Q: What surface does the binder cover on this target, a Hint domain-containing protein from Roseobacter?

A: It covers a patch of strands and loops where hydrophobic side chains lie beside several arginines. All structures and binding outcomes here are computed predictions, and none has been measured.

Q: Here is the target: MTPKTAGYVGASARVLRENTCCAPSLAGLVCGAHVLTPYGEQSVDSLRVGQSLISRDRGPVRIRKIEVVSLVTHLIYIIAGSIGHTRMDRDAMLTAQQTVLLRDWRARALFAKPAALARAKALVDGEYVRNLGQYPVTVHRIYCDAPQVIYADGLALGTADATANTLQKTRSASR

And here is the starting design, a 66-residue minibinder: HKRPLTQEENEFLTWLLFRLLDDAAEKGLSDEEIYRLYRESLQEMRDKNASEEIIRGYKEAAKMFL

Here is the predicted structure of the unmutated complex.
Amino acid sequence: MTPKTAGYVGASARVLRENTCCAPSLAGLVCGAHVLTPYGEQSVDSLRVGQSLISRDRGPVRIRKIEVVSLVTHLIYIIAGSIGHTRMDRDAMLTAQQTVLLRDWRARALFAKPAALARAKALVDGEYVRNLGQYPVTVHRIYCDAPQVIYADGLALGTADATANTLQKTRSASR
Amino acid sequence: HKRPLTQEENEFLTWLLFRLLDDAAEKGLSDEEIYRLYRESLQEMRDKNASEEIIRGYKEAAKMFL
Repeated sequence: MTPKTAGYVGASARVLRENTCCAPSLAGLVCGAHVLTPYGEQSVDSLRVGQSLISRDRGPVRIRKIEVVSLVTHLIYIIAGSIGHTRMDRDAMLTAQQTVLLRDWRARALFAKPAALARAKALVDGEYVRNLGQYPVTVHRIYCDAPQVIYADGLALGTADATANTLQKTRSASR
Repeated sequence: HKRPLTQEENEFLTWLLFRLLDDAAEKGLSDEEIYRLYRESLQEMRDKNASEEIIRGYKEAAKMFL
């Protein structure tokens, strides 16, 4: 499947954030992810601007923008049921930079908090959460009026930030 | 007397159900406990005189996600 609008991709995106512990996160759902809508799960490939998604904290929210981007990145494979959510789960494929809301033992073990937003690469354990290596992938960056936690493949995932494609940084956050 | 729910009403009811499911998952509740909370939510809606359309919309969301 070739994305129709892949014009904002590649080396220029990488150049923008090379140097600080506060580098912005590039959230983006891998092609084929199943996203929770008020009407059931829907492939991210078929989502459209104006459509509603279920946000964990904000009720139904509307998609304001979708960027379809092709890039080479590490892919993280997550076996269904391995991260602590839940009834809609299936195996998932995330980019390494995709943020995941943790509310299970991992949040306490890794961040000393009952809940934490962590990048998928930080969750790799070699058994249930695996780094598959680098691959060319197509991602869909979903923008709402503000950053949201939405659901795909049974995981709670952070969306892209509409102003800078930036989510709260977990590695060096001074909250 | 029946009226169709608005899109906003359907979406909100689905979100309410999902909040119940999300809170239950955080607490590690069993499927039996989740179903009991769902039935309690329905009873609360009836006690507050929610319309038949609202109750039906919530039940439809439950068919999708429970």

How do they meet?

A: The binder's first helix runs across target P38, I54 and P60 toward R56 and R103. Its second helix reaches target R87, and its third lies by L36, Y39 and G40.

Q: The first trial makes the binder edits F12W/E53A. F12 grazes target P60, and E53 has no steady contact. What happens?

A: The design scores above the start and becomes the current lead. W12 rests against target G59 and P60, while A53 makes no steady contact. The larger ring probably covers this spot better, though the edits are not tested separately.

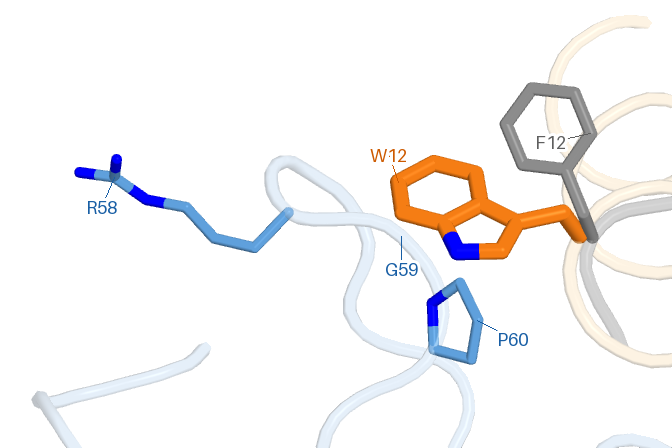
F12W beside target R58, G59 and P60, with the old side chain gray, the new one orange and target residues blue. These views use one predicted model apiece and draw its polar contacts as dashes; the discussion ignores those that don't recur across predictions.

Q: What about L21P/D31Y? L21 brushes target R87, and D31 forms a salt bridge with it.

A: This scores far below the current lead, and no reliable pose emerges. Proline may disrupt the first helix, and tyrosine gives up the charge that complements R87. Either could be responsible.

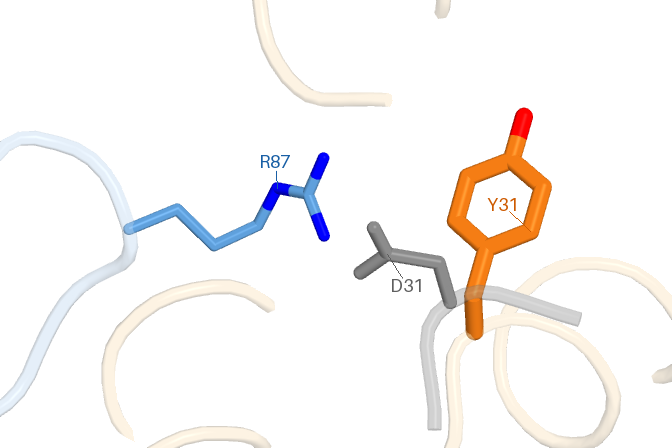
D31Y near target R87, with the variant laid onto the earlier pose.

Q: In Q7V/R19E, Q7 hydrogen-bonds to target Y39, and R19 to the backbone of target R56, close to that residue's positive charge. How does it fare?

A: The modelled interaction gets much weaker, leaving the binder's placement uncertain. Neither new side chain can donate those hydrogen bonds, and glutamate might be repelled by target D57, but the cause is unresolved.

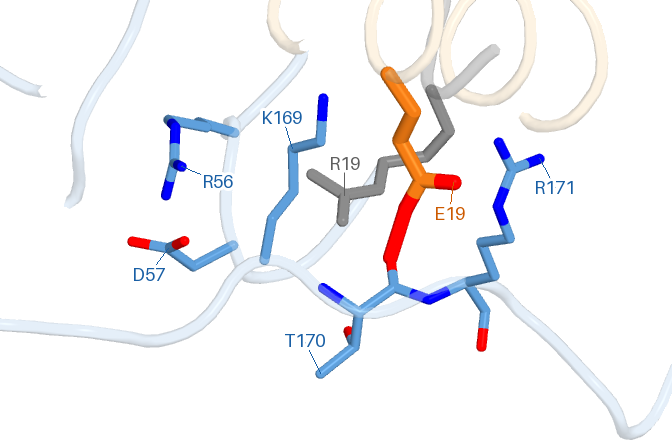
R19E with target R56 and D57.

Q: Next is W12Y/T14L/F18Y/D22E. W12 lies on target G59 and P60, T14 on P38, and F18 on L36, I54, T86 and Y151. D22 pairs with target R56 and R103 and hydrogen-bonds to Y151.

A: It falls far below the current lead, with no dependable pose. A hydroxyl at 18 may suit its largely hydrophobic surroundings poorly, or the longer acid at 22 may miss its partners. No single edit can be blamed.

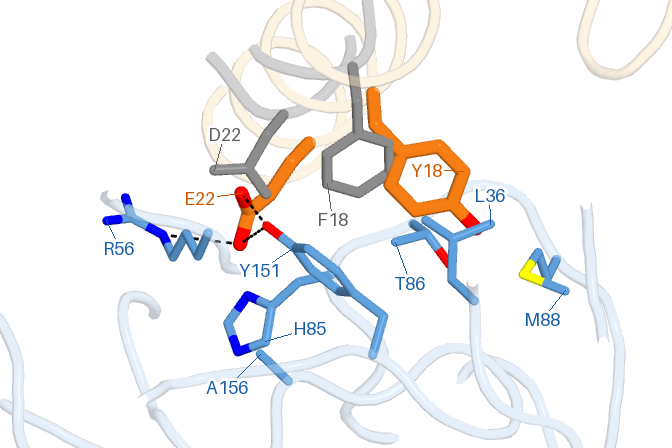
F18Y and D22E among target L36, R56, T86 and Y151.

Q: And L16E/Y35R/E60D/F65N? Of the old residues, only F65 has steady contacts, with target L36, G40 and M88.

A: The modelled interaction gets much stronger, and this becomes the current lead. Binder D60 sits against target G40 and hydrogen-bonds to the backbone of E41, despite that residue's like charge. E16, R35 and N65 make no steady contact. Elsewhere, binder E11 gains a salt bridge to target R62, while D22 loses its bridge to R56 and M64 leaves Y39. The third helix may be settling into a better position, but the credit belongs to the set.

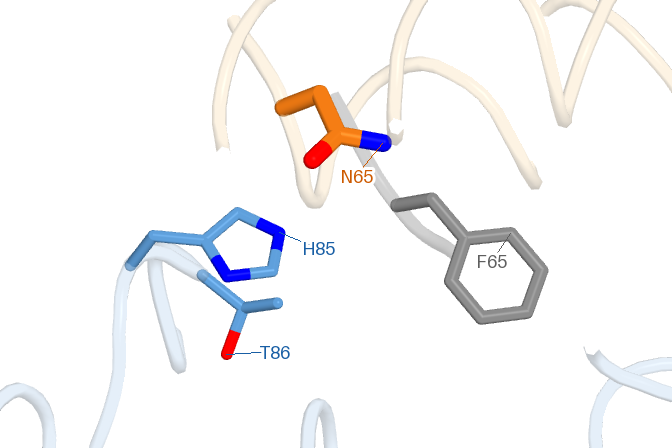
F65N near target H85 and T86, with the old binder laid onto the new pose.

Q: Now Q7T/E11D/E26Y/A53S. Q7 skims target Y39 and R62. E11 lies on target P38, Y39 and P60, hydrogen-bonds to Y39 and S52, and pairs with R62. E26 pairs with target R56 and R103, and A53 now rests on Y39.

A: It scores level with the current lead, which stays. D11 keeps only its contact with target P38 and P60. Y26 lies against target G84, H85 and R103 and hydrogen-bonds to the H85 backbone. T7 still skims Y39, and S53 still rests on it. The tyrosine's new contacts may offset the lost polar ones.

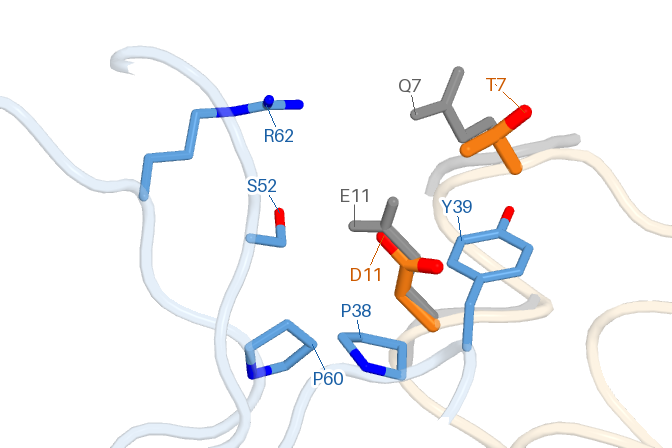
E11D and Q7T by target P38, Y39, S52, P60 and R62.

Q: What comes of E11I/W15Y/A61S/M64F? E11 has the contacts just described. W15 covers target D57, G59 and P60 and hydrogen-bonds to the S55 backbone. A61 touches target L36, while M64 meets T86, Y151, G154 and the R87 backbone.

A: The result is far below the current lead. I11 keeps the packing but none of the polar bonds, and Y15 bonds to the backbone of target R56 instead of S55. S61 stays on target L36, and F64 moves onto L36, losing T86 and R87. Since D11 also lacks those polar bonds, their loss alone seems an incomplete explanation.

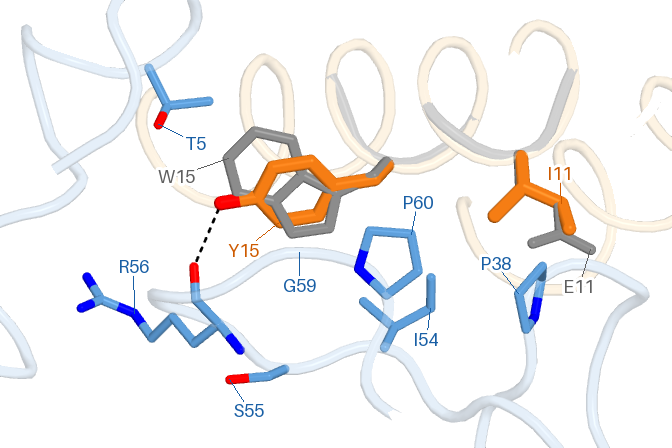
W15Y and E11I near target P38, S55, R56 and P60, with the old binder laid onto the new pose.

Q: In L29A/N65F, neither loop residue L29 nor N65 steadily touches the target. Does anything change?

A: The modelled interaction gets stronger, making this the current lead. A29 makes no steady contact, and the restored F65 only brushes target T86 and R87, so the contacts do not explain the gain. It does suggest that removing F65 was not what helped earlier.

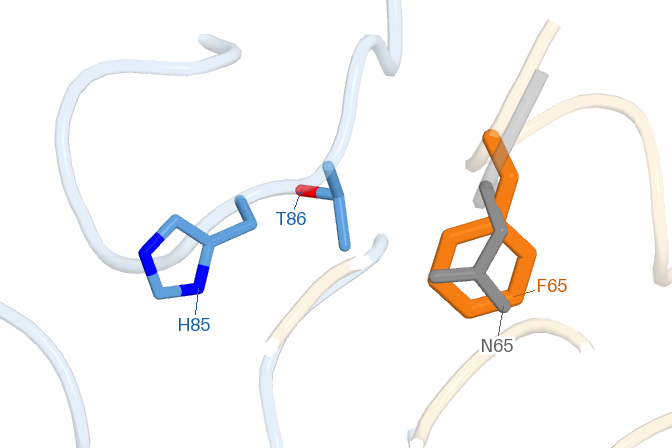
N65F beside target H85 and T86.

Q: How about T14L/D60E? T14 rests on target P38, and binder D60 meets target G40 and the E41 backbone.

A: The predicted strength holds steady, and the current lead stays. L14 touches target I54 as well as P38, and E60 keeps the aspartate's contacts. Either acid apparently serves at 60, which weakens the case for E60D alone driving the earlier gain.

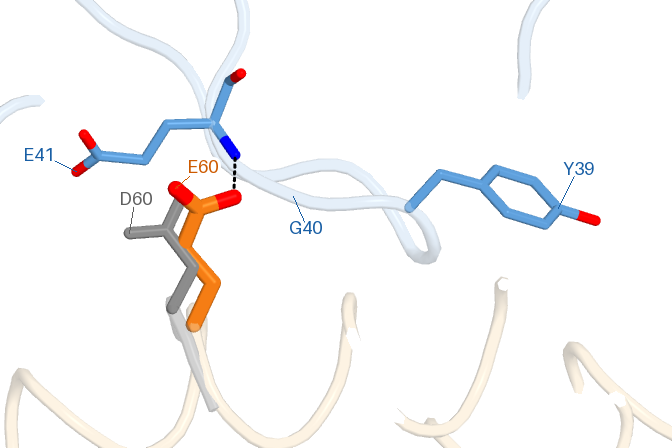
D60E by target Y39, G40 and E41.

Q: Then T14I/G57R, where T14 sits on target P38 and binder G57 lightly touches target P38, Y39 and G40?

A: That scores well below the current lead, a large drop. I14 stays on P38, and R57 lies against Y39. However, binder A53, I54 and D60 lose their packing on target Y39, P38 and G40, respectively. A bulky side chain at 57 probably pushes the third helix away from this loop.

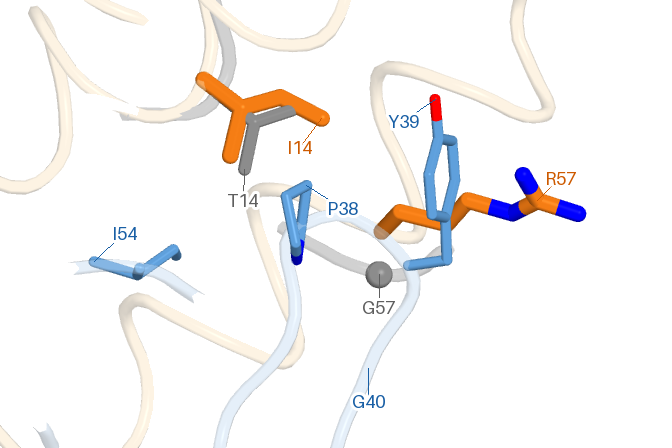
T14I and G57R around target P38, Y39, G40 and I54.

Q: Take E11A/R19K/G57N/A61I. E11 bonds to target Y39, S52 and R62, and R19 to the R56 backbone and D57. Binder G57 skims the target's P38 to G40 loop, and A61 touches L36.

A: The modelled interaction gets weaker. A11 keeps only target P38 and P60, and K19 scarcely reaches R56. N57 meets target Y39, and I61 spreads over L36, G40 and I54. Binder A53 and I54 again lose their hold on the loop, so crowding may add to the cost of the missing polar bonds.

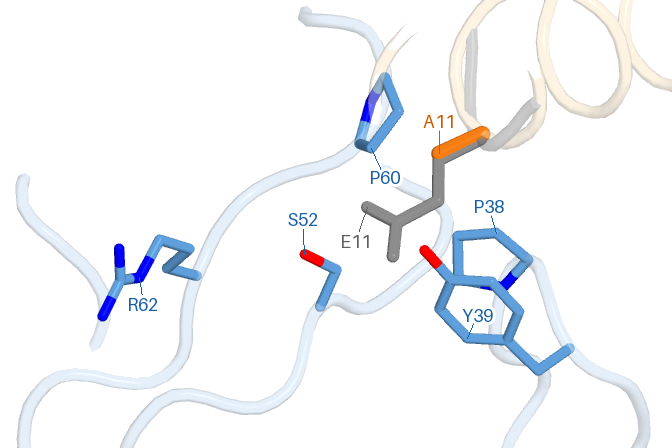
E11A with target P38, Y39, S52, P60 and R62.

Q: What of R19V/A25R? R19 bonds to target D57 and the R56 backbone, and A25 grazes H85.

A: It scores about even with the current lead and is not kept. V19 only brushes target R56, and R25 sits near the like charge of R87. R19's bonds appear dispensable, so the earlier drop with Q7V/R19E more likely reflects the added acid or the edit at 7.

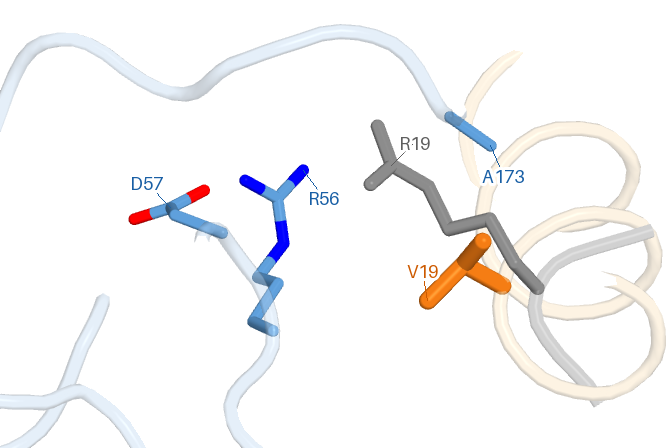
R19V near target R56 and D57.

Q: And F18V/E26L? F18 lies on target L36, I54 and Y151, and E26 pairs with R56 and R103.

A: The modelled interaction is essentially unchanged, so the current lead stands. V18 makes only light contact with target L36 and I54, and L26 lies on H85 and R103. Binder D22 and D23 take up salt bridges with target R56, and M64 reaches Y151, which may compensate.

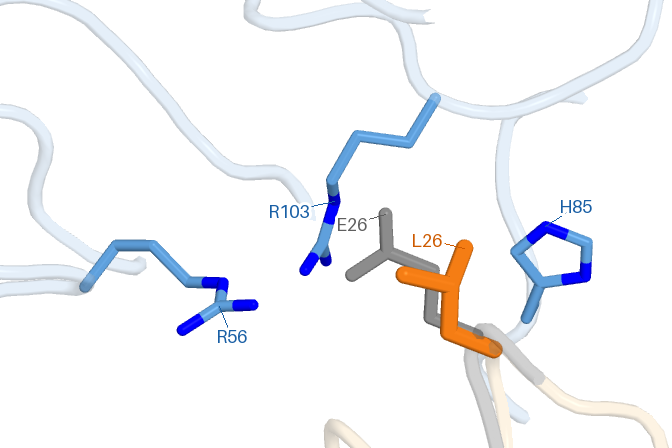
E26L among target R56, H85 and R103.

Q: Consider E11S/W15S. E11 bonds to target Y39, S52 and R62, while W15 covers I54, G59 and P60 and bonds to the S55 backbone.

A: The design scores far below the current lead and finds no convincing pose. Both residues normally lie on target P60, so shrinking them together probably strips away much of the contact there.

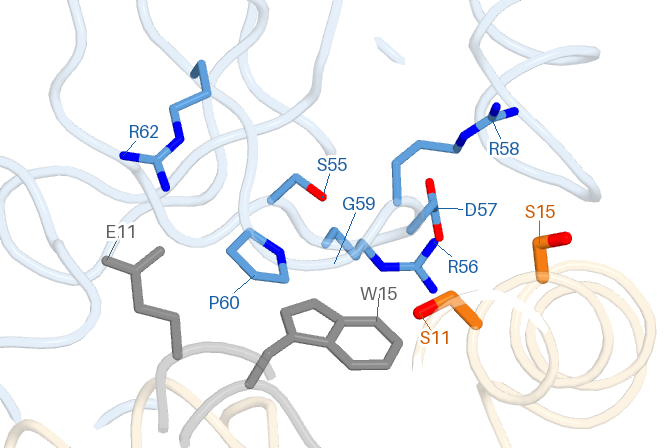
E11S and W15S by target S55, G59, P60 and R62, with the variant laid onto the earlier pose.

Q: What happens with T14N/G57P? T14 rests on target P38, and binder G57 skims target P38, Y39 and G40.

A: The modelled interaction weakens. N14 hydrogen-bonds to the P38 backbone, and P57 presses on Y39 and G40. Binder I54 loses target P38, and D60 loses G40 and the E41 backbone. Proline may distort the helix as well as crowd the loop, though its effect is not isolated.

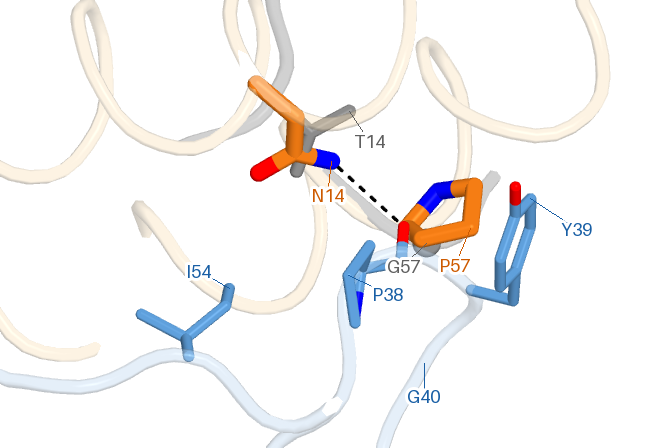
G57P and T14N around target P38, Y39, G40 and I54.

Q: Which design is best overall?

A: The one from the L29A/N65F trial, which scores far above the start and has a confidently predicted interface. It carries F12W/L16E/L29A/Y35R/E53A/E60D, with F65 restored.

Its sequence is: HKRPLTQEENEWLTWELFRLLDDAAEKGASDEEIRRLYRESLQEMRDKNASEAIIRGYKDAAKMFL

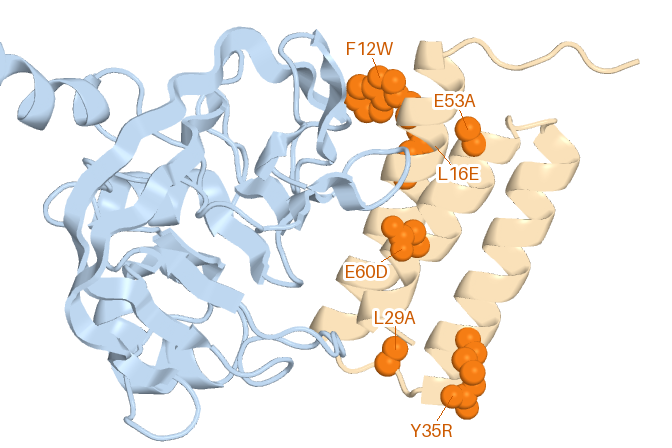
The final complex, with the target pale blue, the binder pale orange and side chains that differ from the start as orange spheres.

Q: So what does this target want from a binder?

A: The predictions favor tryptophans at binder positions 12 and 15 over target G59 and P60, with an acid at 11 facing Y39, S52 and R62. They favor a hydrophobic residue at 18 by target L36 and I54, and retaining D22 and D31 opposite R103 and R87. On the third helix, glycine at 57 appears to let binder A53, I54 and an acid at 60 lie close to the target's P38 to G40 loop, with A61 and M64 extending the contact to L36 and M88.

There is some latitude, since designs with leucine at 14, valine at 18 or 19, or tyrosine or leucine at 26 hold level. Most edits come in groups, so the warnings are inferences: avoid larger residues at 57, proline within the helices, an acid at 19, and shrinking 11 and 15 together.